Designing a Small Binder for a Sulfur Acceptor Protein

The target was the sulfur acceptor for SufS cysteine desulfurase from Candidatus Karelsulcia muelleri.

Target sequence: MKTLLKKEQRTLILLYYLKKKKILYNYLITLGNKINFYKPKFINKKNILNGCKSQLWLGFLYKKRKIYVFSYSNSILIMGFSFLITKIYSNNFPIDIINHKTSLSYNSLLSELFSYNRTNTIKFILNKIKQEALKYLI

Starting binder sequence: MIEEVIEFLREVIDQIKKGNPDFSEKEIELLDEFLEDTKEYFKQYEKIIDIFSNGDDDDDDVRRIIQIVI

The two are predicted to dock like this:
Amino acid sequence: MKTLLKKEQRTLILLYYLKKKKILYNYLITLGNKINFYKPKFINKKNILNGCKSQLWLGFLYKKRKIYVFSYSNSILIMGFSFLITKIYSNNFPIDIINHKTSLSYNSLLSELFSYNRTNTIKFILNKIKQEALKYLI
Amino acid sequence: MIEEVIEFLREVIDQIKKGNPDFSEKEIELLDEFLEDTKEYFKQYEKIIDIFSNGDDDDDDVRRIIQIVI
Repeated sequence: MKTLLKKEQRTLILLYYLKKKKILYNYLITLGNKINFYKPKFINKKNILNGCKSQLWLGFLYKKRKIYVFSYSNSILIMGFSFLITKIYSNNFPIDIINHKTSLSYNSLLSELFSYNRTNTIKFILNKIKQEALKYLI
Repeated sequence: MIEEVIEFLREVIDQIKKGNPDFSEKEIELLDEFLEDTKEYFKQYEKIIDIFSNGDDDDDDVRRIIQIVI
């Protein structure tokens, strides 16, 4: 039960009910705060821009013909939702990522919580994952 | 730590189940399986971060990092 589609379905049903109970934002913030202790060592203070800008790192590992994805962000909200997306797509063959039709539900579930720029961040993450997978098609 | 995240998610899932007693058996199964997906991803996550930090001796492995300002 670890296919990309199954992981996506499980995640979307959770997000749907959190939205219905009007706690989705609080959930994502709490999740992001708890994950923040996993800051990768290669992300240091000199790589973080001084000031108010949010940053996102996407890490891709191609190993034994599978793609593994992780993310980190200094924005707690971005950390939370990017973790859920990278969980869905990680540990999959490139062909399965490329063939997977991205759910339209992300737009409806998350658009009410985010500014214009953060909605574009969701699209950016999904597009980068597929772009990376295309590099390894046979 | 991982245990704290997993316990947080378990509590959230338990609260969702309590607040929605009309959930089908399928919906309950999907929520429980979400927790297992997350445990599995944390195992992978730790391995991936270790490879990025310490390197990997396998020449076939490829690593990329993309940074974006939002």

All structures and effects on binding described here were computed, not measured in an experiment.

Round 1 combined E33Q and F34H in the binder's second helix, and was predicted to make it a better binder than the starting design. Gln33 still lay against target Arg10, although the glutamate's salt bridge was gone. Phe34 had touched target Arg10, Thr11, Leu14, Leu84 and Lys87. His34 gave up Leu84 but formed a hydrogen bond to Lys87, as did nearby binder Thr38. A ring able to hydrogen-bond may suit this partly polar patch, though neither replacement was tested alone. Both were kept, and this design became the current lead.

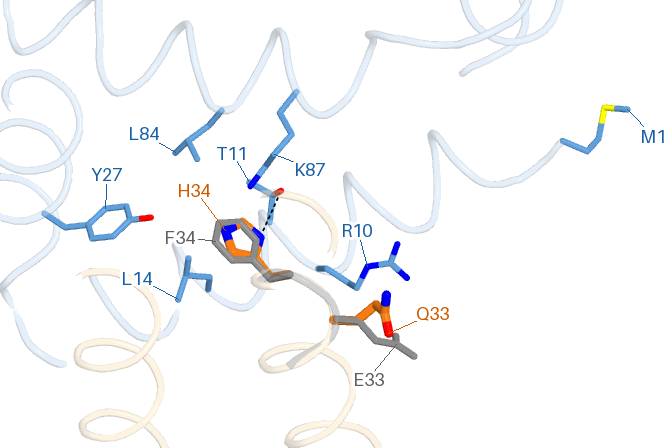
F34H and E33Q near target Arg10, Thr11, Leu14 and Lys87, with old side chains in gray, new ones in orange and target residues in blue. Only one of the repeated predictions is pictured each time, with dashes for its possible hydrogen bonds; the discussion ignores those that don't recur across predictions.

In round 2, Q33H and Y41L were predicted to reduce affinity greatly compared with the current lead. Position 33 kept its contact with target Arg10. Tyr41, farther along the same helix, had rested on target Phe83, Thr86, Lys87 and Ser90 while hydrogen-bonding to Thr86 and the backbone of Val69. Leucine, shorter and without a hydroxyl, lost these bonds and the Ser90 contact, which probably explains much of the decline. The pair was discarded.

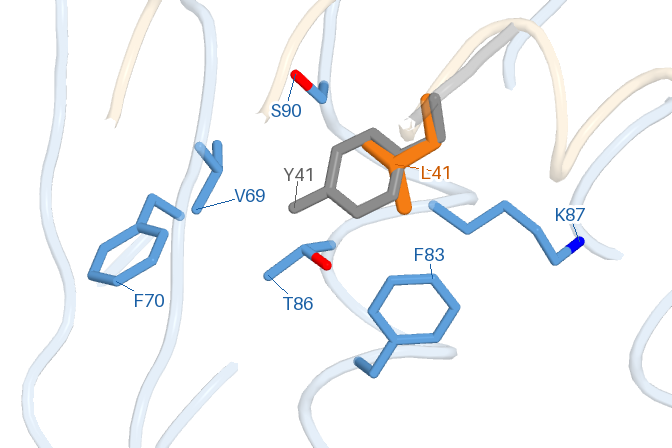
Y41L beside target Val69, Phe83, Thr86, Lys87 and Ser90.

Round 3 brought Y45A and Q67L, which tended to leave predicted binding alone. Alanine at helix position 45 abandoned the tyrosine's contacts with target Tyr38 and Phe70. On the binder's strand, Leu67 retained target Trp57 and added Gln55. Either both changes mattered little or a gain offset a loss. The current lead stayed in place.

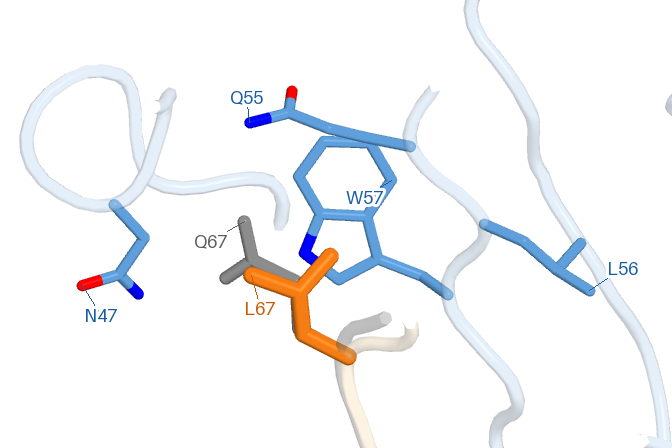
Q67L with target Gln55 and Trp57.

Against the current lead, round 4's I2N, F42L and S53N were predicted to yield a better binder. Ser53, late in the second helix, had only grazed the target. The longer amide of Asn53 reached target Lys41, hydrogen-bonding to its backbone and to Tyr38. Meanwhile, Asn2 in the first helix lost the isoleucine's hold on Tyr38, and Leu42 also let go of that ring while staying on target Phe83. The new polar contacts are a plausible source of the gain, but the replacements were not separated. All three passed into the new current lead.

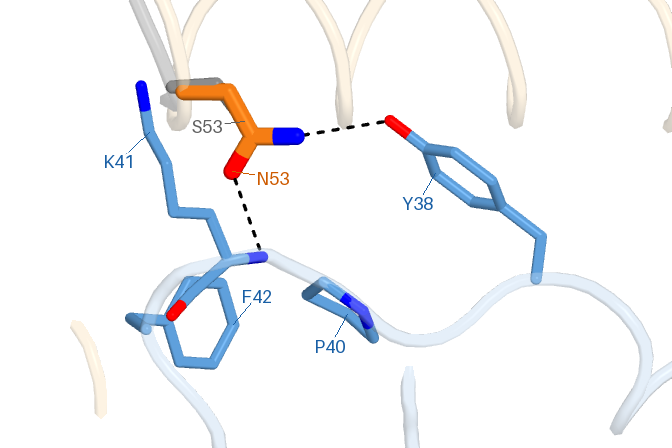
S53N next to target Tyr38, Pro40, Lys41 and Phe42.

Q15S, F23W and I66A, in round 5, were predicted to preserve affinity. Gln15 in the first helix had scarcely met target Lys21, so serine had little to lose, and loop residue Trp23 leaned on target Tyr17 as phenylalanine had. Ala66 exchanged a contact with target Phe60 for one with Lys128 and kept its backbone hydrogen bond to Leu58. Backbone pairing may matter more than side-chain size at this strand position. None was carried forward.

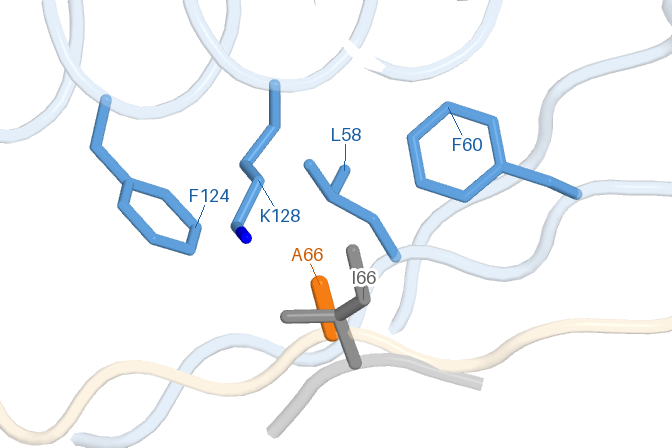
I66A among target Leu58, Phe60 and Lys128.

With L30M and Q67M in round 6, predicted binding barely moved. Met30, in the second helix, covered target Gln9, Arg10 and Ile13 just as leucine had. In the current lead, Gln67 hydrogen-bonded to target Gln55 and Trp57, whereas methionine simply lay against them. Nonpolar contact apparently could stand in for those bonds. The current lead was retained.

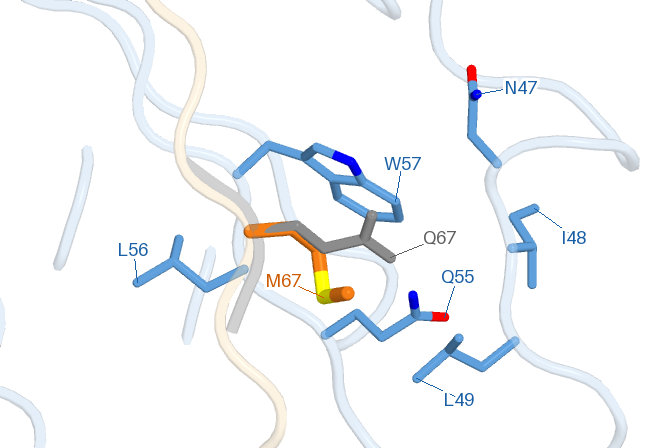
Q67M alongside target Gln55 and Trp57.

Round 7 introduced E27D and R63L, and the binder was predicted to be essentially unchanged. The shorter Asp27 in the second helix lost target Ile13 but still hydrogen-bonded to Tyr17, so either acid seemed able to serve. On the strand, Leu63 settled against target Leu61, which arginine had only brushed. That extra contact brought no net benefit, and neither replacement was kept.

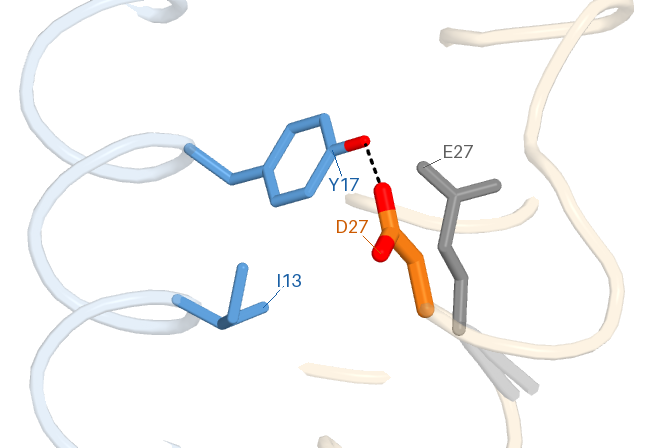
E27D near target Ile13 and Tyr17.

In round 8, M1W, Q44Y and R63V were predicted to lower affinity relative to the current lead. At the binder's tip, Trp1 added target Tyr38 to the existing Phe37 contact, while Val63 stayed as peripheral as arginine. The clearest loss was in the second helix, where Gln44 had touched target Tyr68 and Asn91 and hydrogen-bonded to Ser90. Tyr44 made only a glancing contact with Asn91, suggesting that a flexible amide fits here better than a rigid ring. The set was dropped.

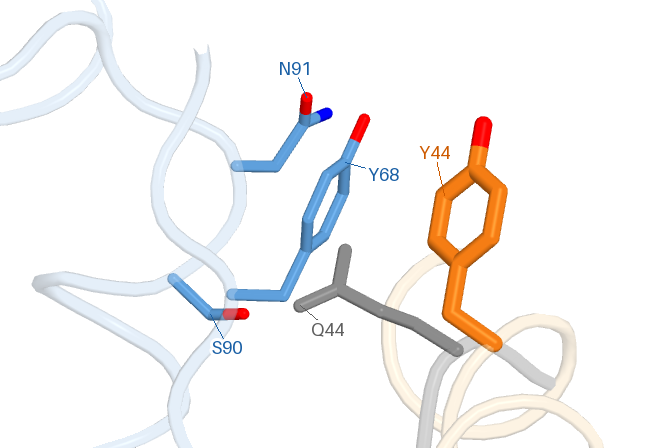
Q44Y beside target Tyr68, Ser90 and Asn91.

Round 9 tested F8I, N54R and R63K, which tended to worsen predicted binding. Phe8, in the first helix, had spread across target Tyr27, Thr30 and Lys34. Isoleucine reached only Lys34, and binder Leu9 and Ile16 also slipped off target Tyr27 and Tyr17, respectively. Positions 54 and 63 had little contact before or after, so loss of the broad aromatic face was the likeliest cause. The current lead stood.

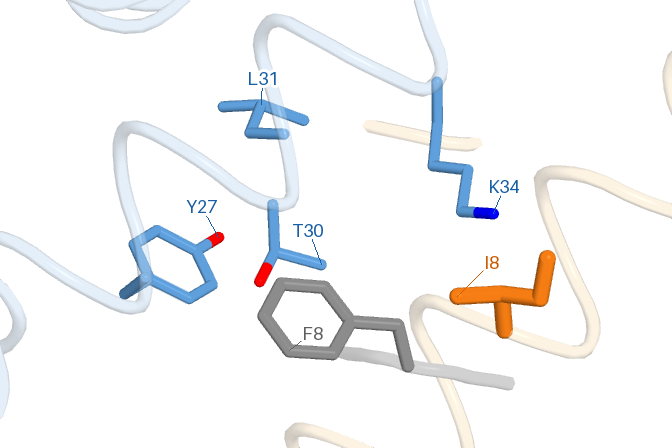
F8I with target Tyr27, Thr30 and Lys34.

Against the current lead, D37Q and Q67W in round 10 were predicted to leave a poorer binder. Asp37, in the second helix, had formed salt bridges with target Lys2 and Arg10. Neutral glutamine touched Lys7 and Lys87 but could not pair charges, and binder Thr38 lost its hydrogen bond to Lys87. Trp67 met target Gln55 and Trp57, as the tolerated leucine and methionine had. This points toward the missing charge, although tryptophan's bulk may have contributed. Both were set aside.

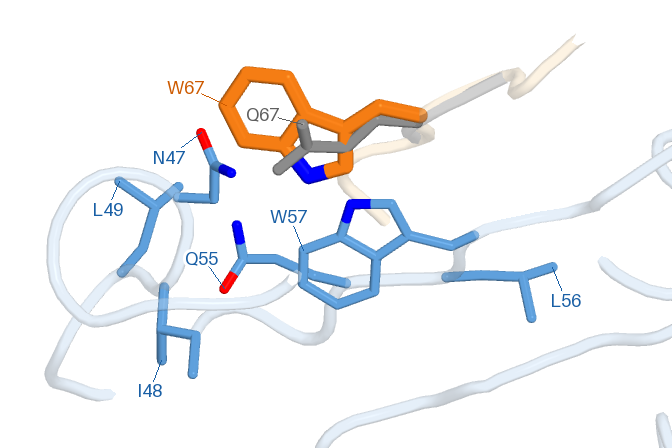
Q67W against target Gln55 and Trp57.

Y41F, I65P and I70L, in round 11, were predicted to reduce affinity. Phe41 kept the tyrosine's ring contacts but lacked the hydroxyl needed to bond with target Val69 and Thr86. Pro65 retained target Phe42 and added Trp57, though proline often strains a strand. At the binder's end, Leu70 lost target Leu56. The result agreed with a role for the Tyr41 hydroxyl without isolating it, and the current lead was unchanged.

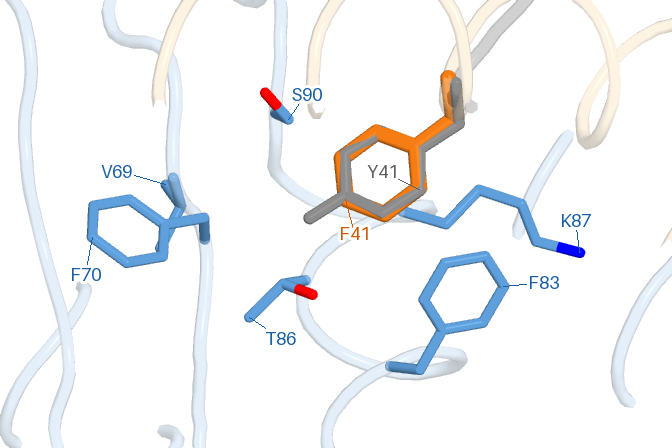
Y41F amid target Val69, Phe83, Thr86, Lys87 and Ser90.

Round 12 paired D61E with Q67M, and predicted binding remained about the same. In the loop before the strand, Glu61 reproduced the aspartate's contact with target Leu61 and its salt bridge to Lys63, suggesting that the acid's length mattered little. Met67 again lay against target Gln55 and Trp57. The pair was not adopted.

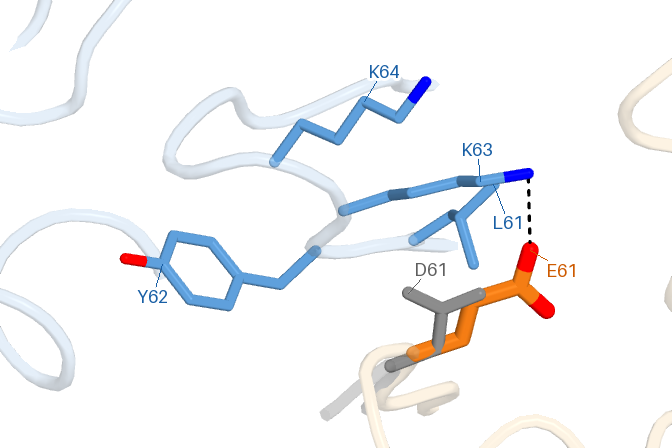
D61E near target Leu61 and Lys63.

In round 13, F8I, L31A and R63N were predicted to make a far poorer binder than the current lead. Ile8 touched target Thr30 and Lys34 but again missed Tyr27. In the second helix, Ala31 hardly reached target Leu14, on which leucine had rested, while Asn63 remained marginal. The decline exceeded that of round 9, perhaps because both helices now lost hydrophobic contact. All three were discarded.

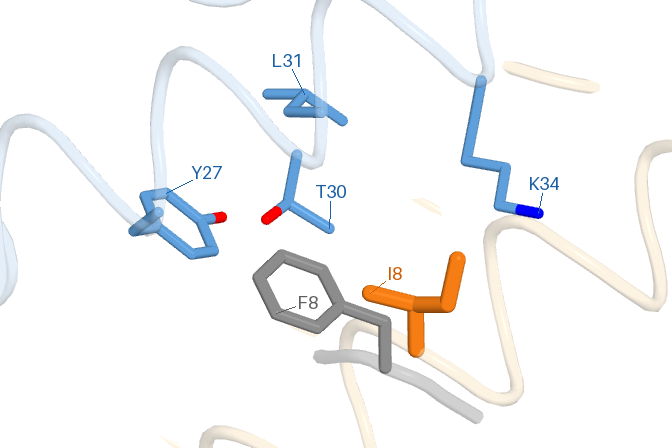
F8I beside target Tyr27, Thr30 and Lys34.

Round 14's D37R, I48T and F52I, all in the second helix, were predicted to weaken affinity sharply. Arg37 put a positive charge near target Lys2 and Arg10, where aspartate had made salt bridges, and binder His34 and Thr38 lost their bonds to target Lys87. Thr48 left the rings of target Tyr68 and Phe70 for Leu61. Ile52 kept target Phe42, Gly59 and Phe70 but lost Phe60. Charge repulsion and thinner hydrophobic packing could both have contributed. The current lead was kept.

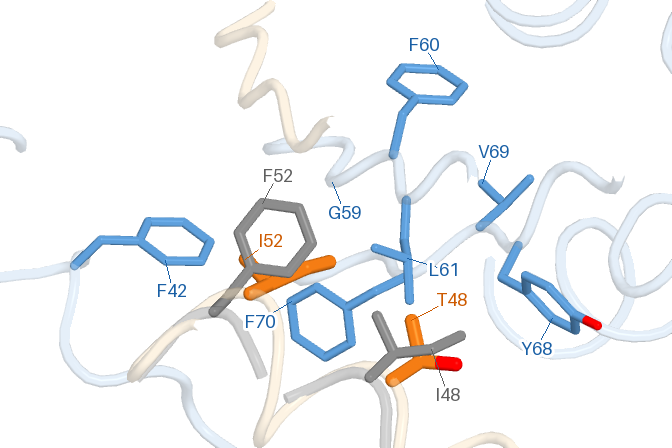
F52I and I48T among target Phe42, Phe60, Leu61, Tyr68 and Phe70.

T38A, V62Y and I70T, in round 15, tended to worsen predicted binding. Ala38 gave up the threonine's contact with target Phe83 and its hydrogen bond to Lys87, and binder His34 lost its bond to that lysine too. On the strand, Tyr62 kept its backbone pairing and reached target Tyr136. Thr70 added a hydrogen bond to the backbone of target Ser54 but, like Leu70 earlier, lost Leu56. The losses apparently outweighed the gains, and the set was dropped.

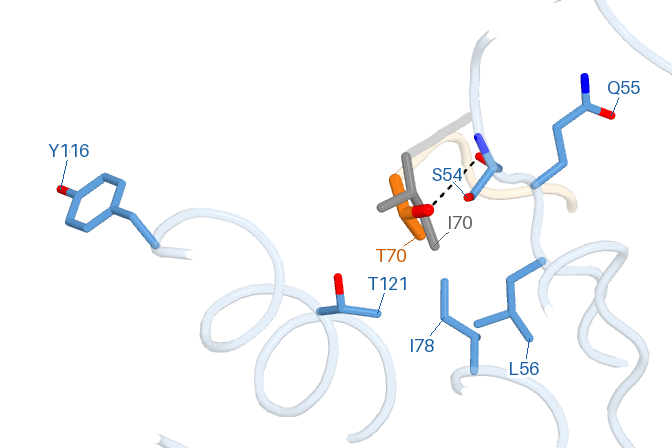
I70T with target Ser54, Leu56, Ile78 and Thr121.

Round 16 combined N20E, Y41S and R64L, and was predicted to give a poorer binder than the current lead. Loop residue Glu20 gained salt bridges to target Lys20 and Lys21, which asparagine had only skimmed. Ser41, however, seemed too short to make the tyrosine's hydrogen bonds, although binder Tyr45 picked up one to target Thr86. Leu64 kept its strand pairing and removed a positive charge near target Lys135, but forfeited the salt bridge to Glu132. The new contacts may have cushioned these losses, but the replacements were not kept.

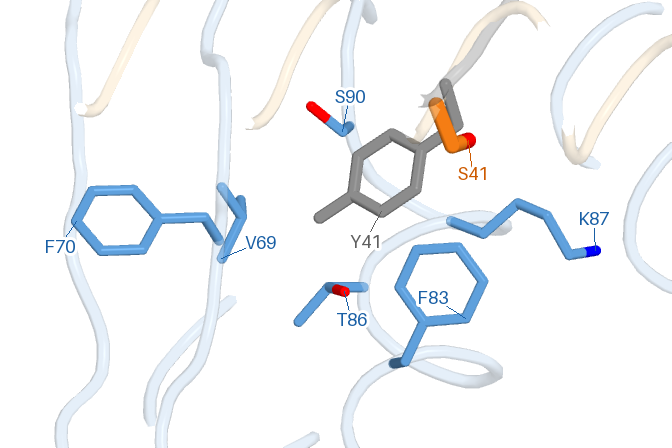
Y41S near target Val69, Phe83, Thr86 and Lys87.

The best design overall was that of round 4, carrying I2N, E33Q, F34H, F42L and S53N. It was predicted to bind better than the starting design, with a confidently modelled interface.

Final binder sequence: MNEEVIEFLREVIDQIKKGNPDFSEKEIELLDQHLEDTKEYLKQYEKIIDIFNNGDDDDDDVRRIIQIVI

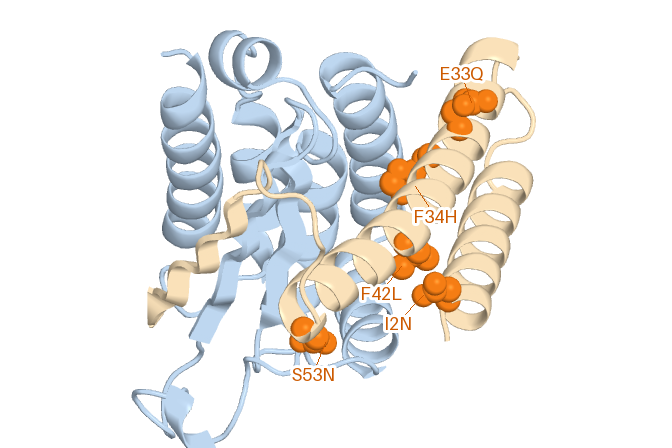
The whole final complex, with the target in pale blue, the binder in pale orange and side chains that differ from the start as orange spheres.

Since every round changed several residues, the preferences at single positions remain inferences. The predictions favor a binder with tyrosine at 41, its ring on target Phe83 and its hydroxyl reaching Val69 and Thr86. They favor an acid at 37 facing target Lys2 and Arg10, and polar side chains able to hydrogen-bond: His34 and Thr38 to target Lys87, Gln44 to Ser90, and Asn53 to Tyr38 and Lys41. Substantial hydrophobic side chains appear to be needed at binder Phe8 against target Tyr27, Leu31 against Leu14, Ile48 and Phe52 around Phe70, and Ile70 against Leu56.

The binder's strand pairs with the target through the backbone at 62, 64, 66 and 68, and positions 66 and 67 tolerated some variation, as did the length of the acids at 27 and 61. The predictions argue against removing or reversing the charge at 37, shrinking the hydrophobic anchors, placing a bulky ring at 44, or giving up either the reach or the hydroxyl of Tyr41.